# Designing a minibinder for DNA polymerase III subunit chi

Target, DNA polymerase III subunit chi from Burkholderiales: MTLHVSFYSDAADPLHFACRLIRRALASGKPVGVCVDAAQATRLDELLWSFDAAEFIPHRRWDGATAPAPGEVLLVDDAARLPHRGLLLNLRDDMPSDALAFERVLEVIGQAPERVQAGRARYRVYQQSGAKLDHFSAAG

Starting binder: MNEKELKKLERKIEKLMKEFEKFLVELFFFSDMSEEEKEKIADYYSKRVDKKIDKLFAQMIKVMEEEEEER

Structure prediction before any mutation:
């Protein structure tokens, strides 16, 4: 199967946008993982509990030891550590490890120039790998 | 009318409990974890869901108290 990559660009608040995107991704019924550095993982963990009082999004930072419960969103700093290859939300500048093995990658791009430049570099790698690419605005 | 606000808060609690119930069904009947692991995970999430419910109940109490003050 061909990897499908969706870019969500121009996000004013990438972590808050990520919370809404994770909620939508879970509706697919497929496993969801998030690639995020440690500092951002702490902030995302807190935000997933609080961004919407009525939402329950089971999530935890993945320790690699205990099998995940169905429907748990796993936060990792390296996509290769995920115990699945379903949906990957990428919040890091680096190309996600093992990215082409995922069914779908969701790329959230903030507004800072260095984030945009890194995102363009990843876009070209996906494109050269033959991935199906879509582009959406995360501005509003 | 504060009655609309109270019903809105009630629906939020119902939605939250329904979503947590679905998670527990998946955890206990459709996962490969040991029973000890399932209980630990259920406890972890139960505590956090309880906190969210408590906050929603506190909001409901405030709305009811505001109605009494307006009399």
């Amino acid at each position: 199967m061909t990897l499908h990559v969706s870019f969500y660009s121009d996000a004013a608040d990438p972590l808050h946008f990520a919370c809404r995107l994770i909620r939508r991704a879970l509706a697919s019924g497929k496993p969801v993982g998030v690639c995020v550095d440690a500092a951002q993982a702490t902030r995302l963990d807190e935000l997933l509990w609080s961004f919407d009082a009525a939402e329950f999004i089971p999530h935890r930072r993945w320790d690699g030891a205990t099998a995940p419960a169905p429907g748990e969103v796993l936060l990792v700093d390296d996509a290769a550590r995920l115990p699945h290859r379903g949906l990957l939300l990428n919040l890091r500048d680096d190309m996600p490890s093992d990215a082409l093995a995922f069914e779908r990658v969701l790329e959230v791009i903030g507004q800072a120039p260095e984030r945009v430049q890194a995102g363009r570099a990843r876009y070209r790698v996906y494109q050269q790998s033959g991935a199906k690419l879509d582009h959406f605005s995360a501005a509003g | 009318m504060n009655e609309k606000e109270l019903k809105k808060l009630e629906r939020k609690i119902e939605k939250l409990m329904k979503e947590f119930e679905k998670f527990l069904v998946e955890l206990f009947f459709f996962s490969d974890m040991s029973e000890e692991e399932k209980e630990k995970i259920a406890d972890y999430y139960s505590k956090r869901v309880d906190k969210k419910i408590d906050k929603l109940f506190a909001q409901m109490i405030k709305v009811m108290e505001e109605e009494e003050e307006e009399r």

Every structure and binding outcome here was predicted by computation, and none was measured.

## Design 1: K12→A and K40→E

In the binder's first helix, K12 rested against target A54, while K40 in the second helix had no lasting partner. Replacing both was likely an improvement in predicted binding, and this design became the running best.

A12 still touched A54, and E40 remained unpartnered. The contacts did not explain the gain or show which change produced it.

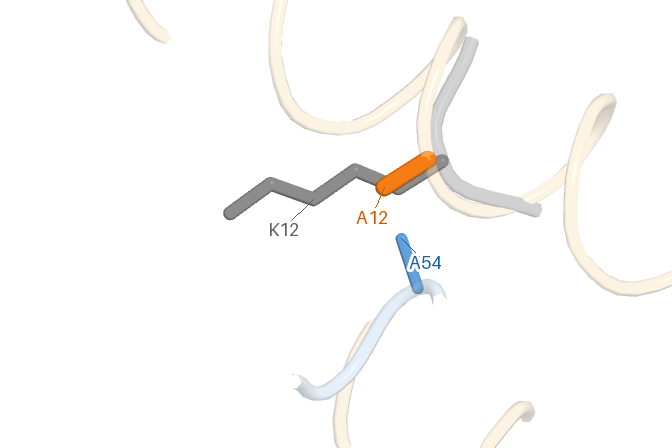
K12→A beside target A54, with the old side chain gray, the new one orange and target residues blue, as in all close-ups. Here and below, any dashes link polar atoms that lie close in one sampled model; only those that persist from model to model count as bonds in the text.

## Design 2: I13→K

I13, in the first helix, made no steady contact with the target. The binder with I13→K was expected to bind far less avidly than the running best, and the change was dropped.

K13 found no partner either, but the binder shifted and its M33 lost target P68. Isoleucine may have supported the packing between the binder's helices, a role poorly suited to a charged residue.

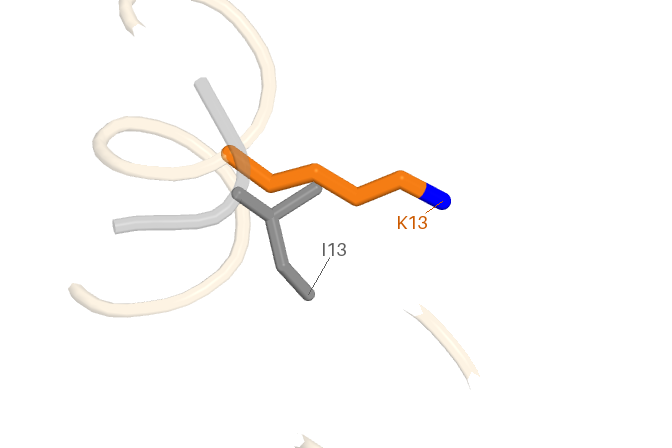
I13→K, with the old binder superimposed on the new placement and no target residue near enough to draw.

## Design 3: F23→L and K52→Y

F23, in the first helix, lay against target F56, P58, A69 and E72. K52, in the second, hydrogen-bonded to the backbone of target W49, D52, A53 and E55. When both changes were introduced, the predicted complex was far weaker, and neither was kept.

The binder could no longer be placed reliably. Leucine offers less surface than phenylalanine, and tyrosine cannot reproduce the way lysine's ammonium group gathers backbone carbonyls. Either loss could have been responsible.

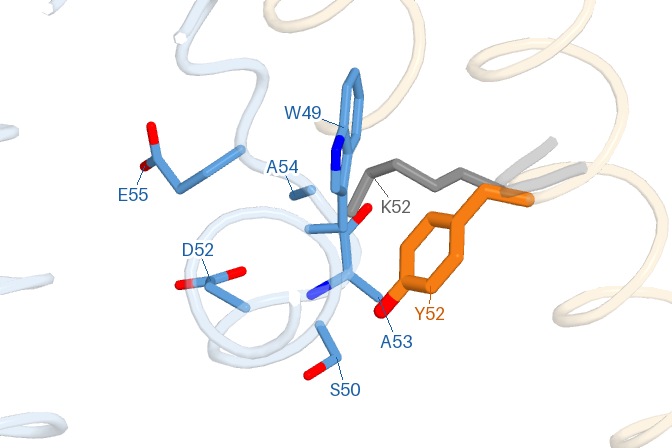
K52→Y, superimposed on the earlier design's placement, with target W49, S50 and D52 through E55.

## Design 4: K15→Q

K15, in the first helix, formed a salt bridge with target E55 but also sat near the positive target R23. K15→Q appeared to have no effect on predicted binding, so lysine stayed.

Q15 hydrogen-bonded to E55 and touched A54. Removing the charge plausibly gave up an attraction and a repulsion of similar worth.

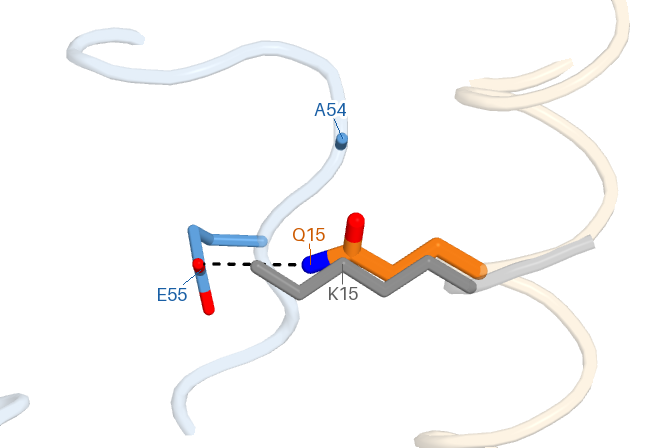
K15→Q with target A54 and E55.

## Design 5: K15→Q and M33→L

Here the replacement of K15, the partner of target E55, was paired with a change at M33, which lay in the binder's loop against target P68 and A69. The pair was likely a wash for predicted binding and was not retained.

Q15 touched only A54, and L33 met A67 and A69. Binder A12 also reached target A53, and binder V49 reached target W49. The loop seemed to have traded one nonpolar fit for an equivalent one.

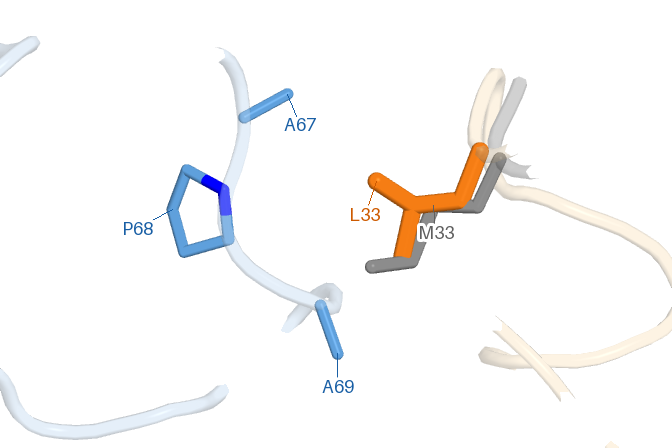
M33→L with target A67, P68 and A69.

## Design 6: E19→K

E19, in the first helix, touched target F56 and hydrogen-bonded to its backbone, but lay close to the similarly charged target E55. The binder with E19→K was expected to bind more avidly, and it became the running best.

K19 leaned on E55 and F56 and formed a salt bridge with E55. Turning repulsion into attraction probably outweighed the lost hydrogen bond.

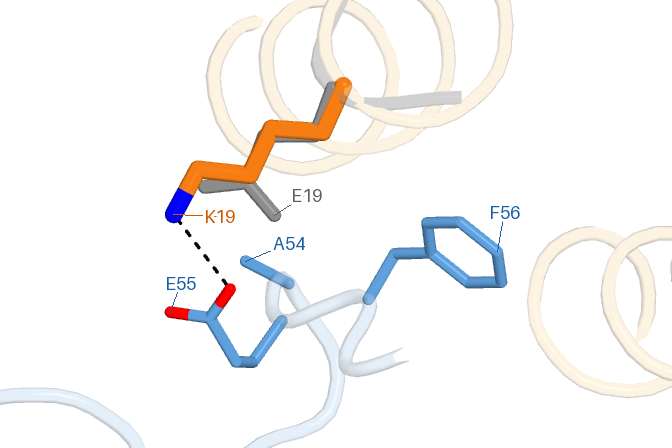
E19→K with target A54, E55 and F56.

## Design 7: Y45→F

Y45, in the second helix, nestled among target W49, F56, P58 and E72, hydrogen-bonding to E72 and the backbone of H59. With Y45→F, the modelled complex was far weaker, and tyrosine stayed.

F45 held no steady contact, and the binder moved. Its K19, F23 and S31 lost target F56, E72 and P70, respectively. Since only a hydroxyl had been removed, that group's hydrogen bonds probably fixed the ring in place and helped orient the whole binder.

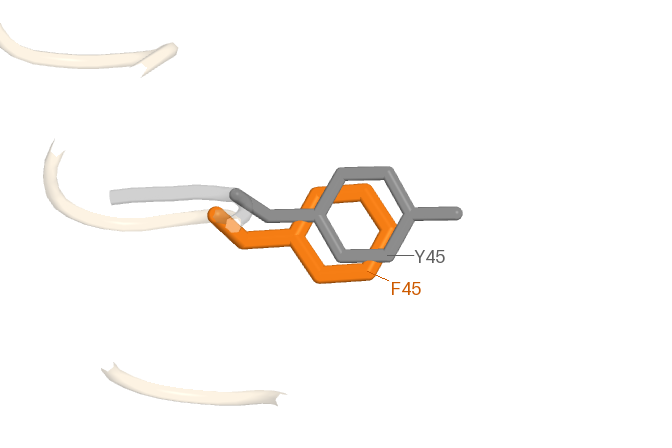
Y45→F, with the old binder superimposed on the new placement and no target residue near enough to draw.

## Design 8: M33→I

M33 in the binder's loop still rested on target P68 and A69. M33→I appeared to leave predicted binding unchanged and was not adopted.

I33 touched A67 and A69, as leucine had. This stretch of small nonpolar residues seemed to accept several hydrophobic shapes.

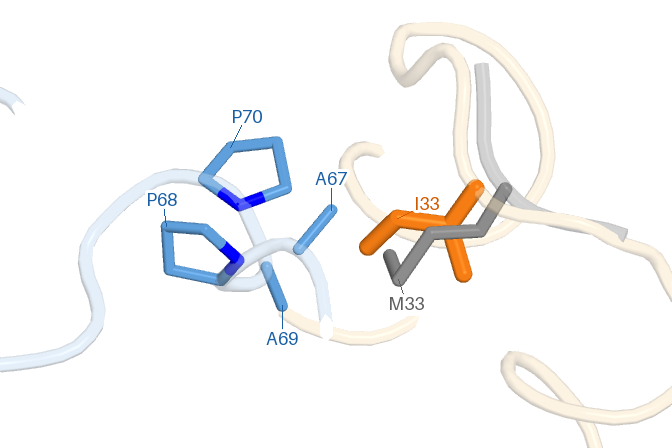
M33→I with target A67 through P70.

## Design 9: K19→S and Y45→W

K19 supplied a salt bridge to target E55, and Y45 the hydrogen bonds to target H59 and E72. Changing both was likely a large setback for predicted binding, and the design was set aside.

S19 touched only F56. W45 contacted W49, F56, P58 and H59 but made neither hydrogen bond. Binder F23 also lost target E72, and binder K52 lost its bond to the target A53 backbone. A larger ring apparently could not offset the missing polar contacts, though the two changes' shares were unresolved.

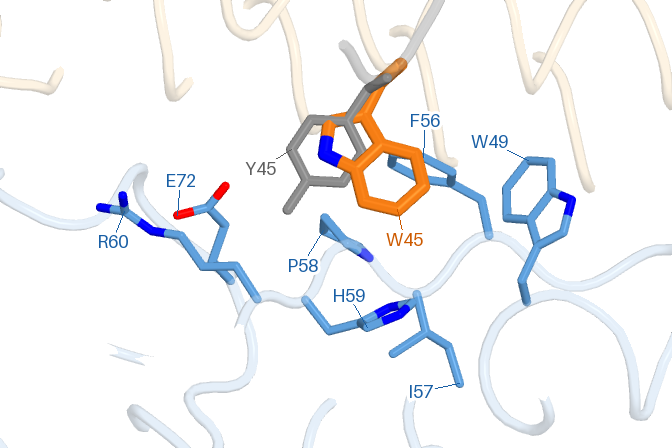
Y45→W with target W49, F56 through R60, and E72.

## Design 10: M33→E and Y45→K

M33 lay against target P68 and A69, while Y45 combined ring contacts with bonds to target H59 and E72. The binder with both changes was expected to bind less avidly than the running best, so neither was carried forward.

E33 formed a salt bridge with target R60. K45 touched W49, bonded to the H59 backbone and paired with E72, but did not cover F56 or P58. The binder gained contacts around target P68 to G71, while its first helix lost contacts with A54 and E55. The new charge pairs may have been poor compensation for lost nonpolar surface, but neither change was tested alone.

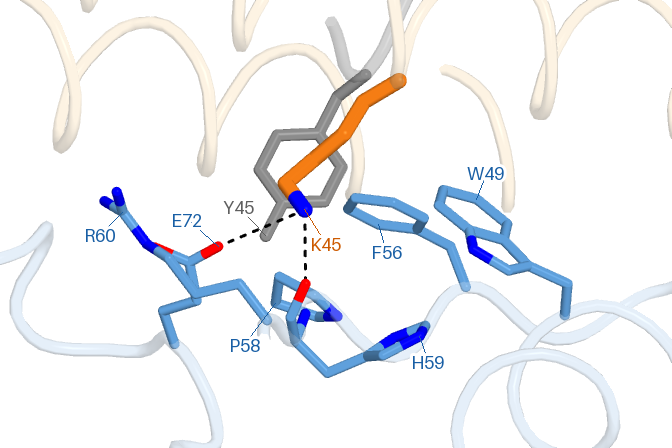
Y45→K with target W49, F56, P58, H59, R60 and E72.

## Design 11: F23→V

Binder F23 spanned target F56, P58, A69 and E72. When F23→V was introduced, the predicted complex was weaker, and phenylalanine stayed.

V23 kept F56 and P58 but fell short of A69 and E72. The site seemed to need an aromatic ring's reach as well as its hydrophobicity.

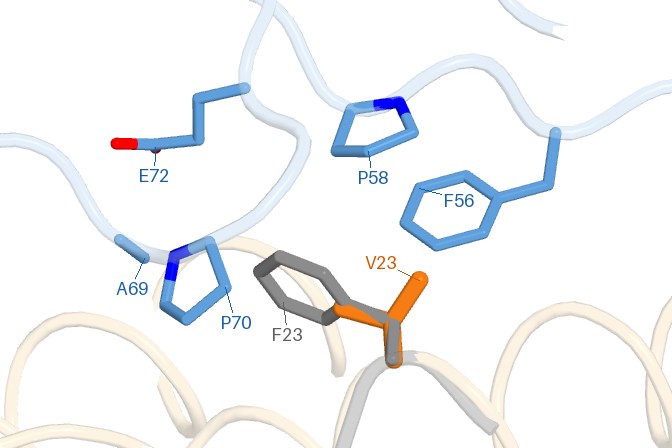
F23→V with target F56, P58, A69, P70 and E72.

## Design 12: F30→S and K51→A

F30, in the binder's loop, only grazed target P70, and K51 in the second helix had no regular partner. Together the changes appeared to have no effect on predicted binding and were not kept.

S30 settled against P70 as binder S31 left it, and A51 remained free. One small contact had probably just replaced another.

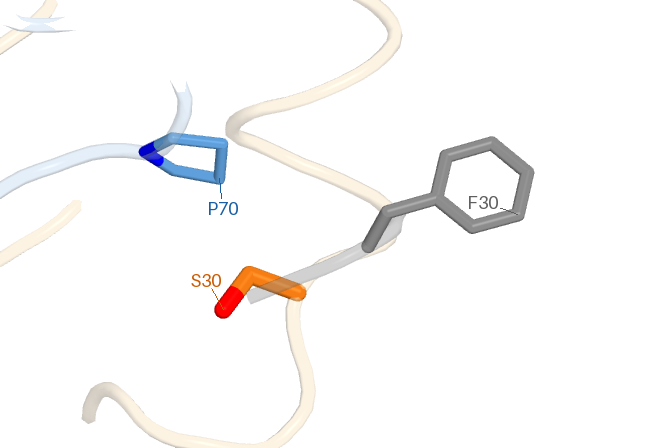
F30→S with target P70.

## Design 13: A12→K and L56→I

Binder A12 touched target A54, and binder L56, in the second helix, brushed target A53. Restoring lysine while introducing isoleucine was likely a wash for predicted binding, so the running best stood.

K12 kept A54, I56 met A53 more fully, and binder K15 gained A54. This edge of the interface seemed tolerant, although opposing effects could have cancelled.

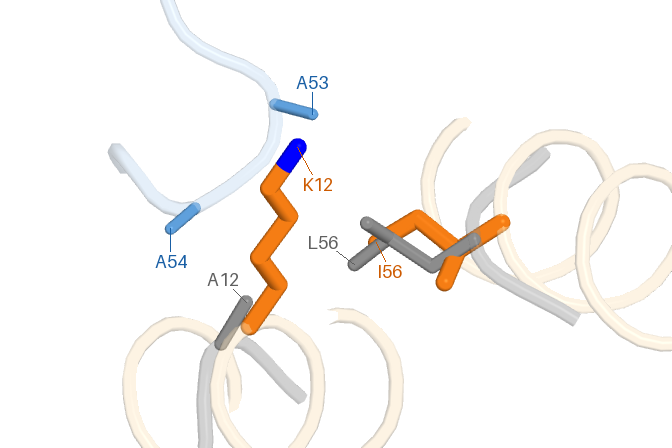
A12→K and L56→I with target A53 and A54.

## Design 14: I41→L

I41, in the second helix, rested on target A69. The binder with I41→L was expected to bind about as avidly as the running best, and isoleucine stayed.

L41 touched target R60 instead. The different branching apparently redirected the side chain to an equally useful neighbor.

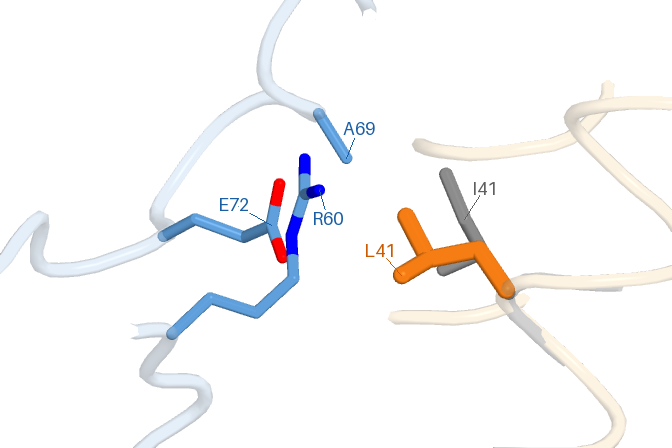
I41→L with target R60, A69 and E72.

## Design 15: L16→V and M33→L

L16, in the first helix, contacted target A54 and F56, and M33 lay on target P68 and A69. With both changes, the modelled complex was tighter, and this design became the running best.

V16 kept only A54, while L33 met A67 and A69. Binder A12 gained target A53, K15 gained A54 and E40 hydrogen-bonded to T66, although E26 lost P70. The smaller valine may have let the helix settle closer. M33→L had brought no gain alongside K15→Q, but L16→V was never isolated, so the credit belonged to the pair.

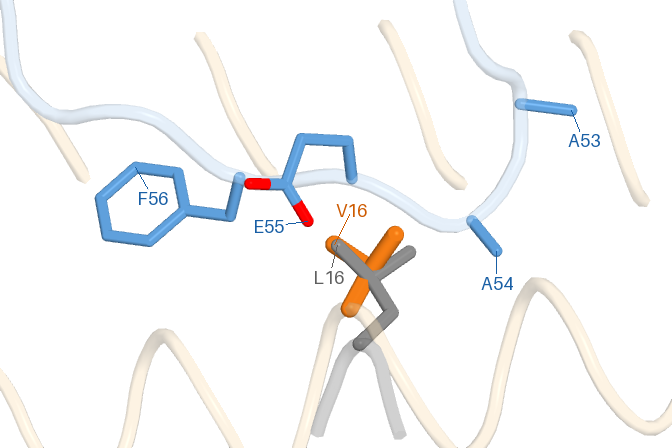
L16→V with target A53 through F56.

## Design 16: K8→A and F57→E

Neither K8 in the first helix nor F57 in the second engaged the target consistently. The changes appeared to make no difference to predicted binding and were not adopted.

A8 and E57 also stayed clear of the target, which probably explained the indifference.

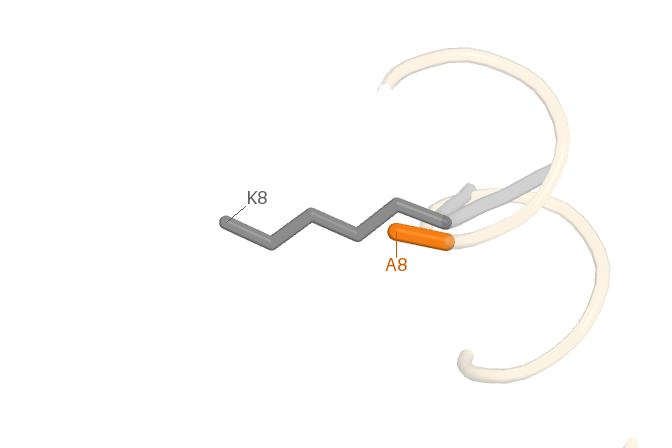
K8→A, with no target residue near enough to draw.

## The final design

Design 15 was the best overall, carrying K12→A, L16→V, E19→K, M33→L and K40→E. It had a confidently modelled interface and was predicted to bind far better than the starting binder.

Final binder: MNEKELKKLERAIEKVMKKFEKFLVELFFFSDLSEEEKEEIADYYSKRVDKKIDKLFAQMIKVMEEEEEER

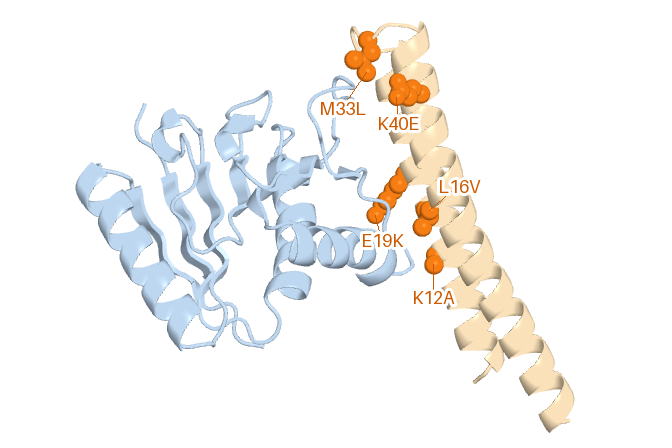
The final complex, with the target pale blue, the binder pale orange and side chains that differ from the start as orange spheres.

## What this target wants from a binder

The predictions favored an aromatic center secured by polar contacts. Binder position 45 called for tyrosine, with its ring against target W49, F56 and P58 and its hydroxyl available to E72 and the H59 backbone. Position 23 favored phenylalanine, long enough to reach from F56 to A69 and E72. Binder F20 and V49 also covered target F56, but were never varied.

Around this center, the predictions favored lysine at binder position 19, opposite target E55. Binder K52 held the target backbone around D52 and seemed worth preserving, though it was never changed alone. Valine at 16 with leucine at 33 suited the small target residues A54, A67 and A69, while positions 15, 33 and 41 accepted modest substitutions.

The changes to avoid, by these predictions, were losing the hydroxyl or ring at 45, shrinking 23, placing a negative charge at 19, and putting lysine at 13, a position that mattered without touching the target.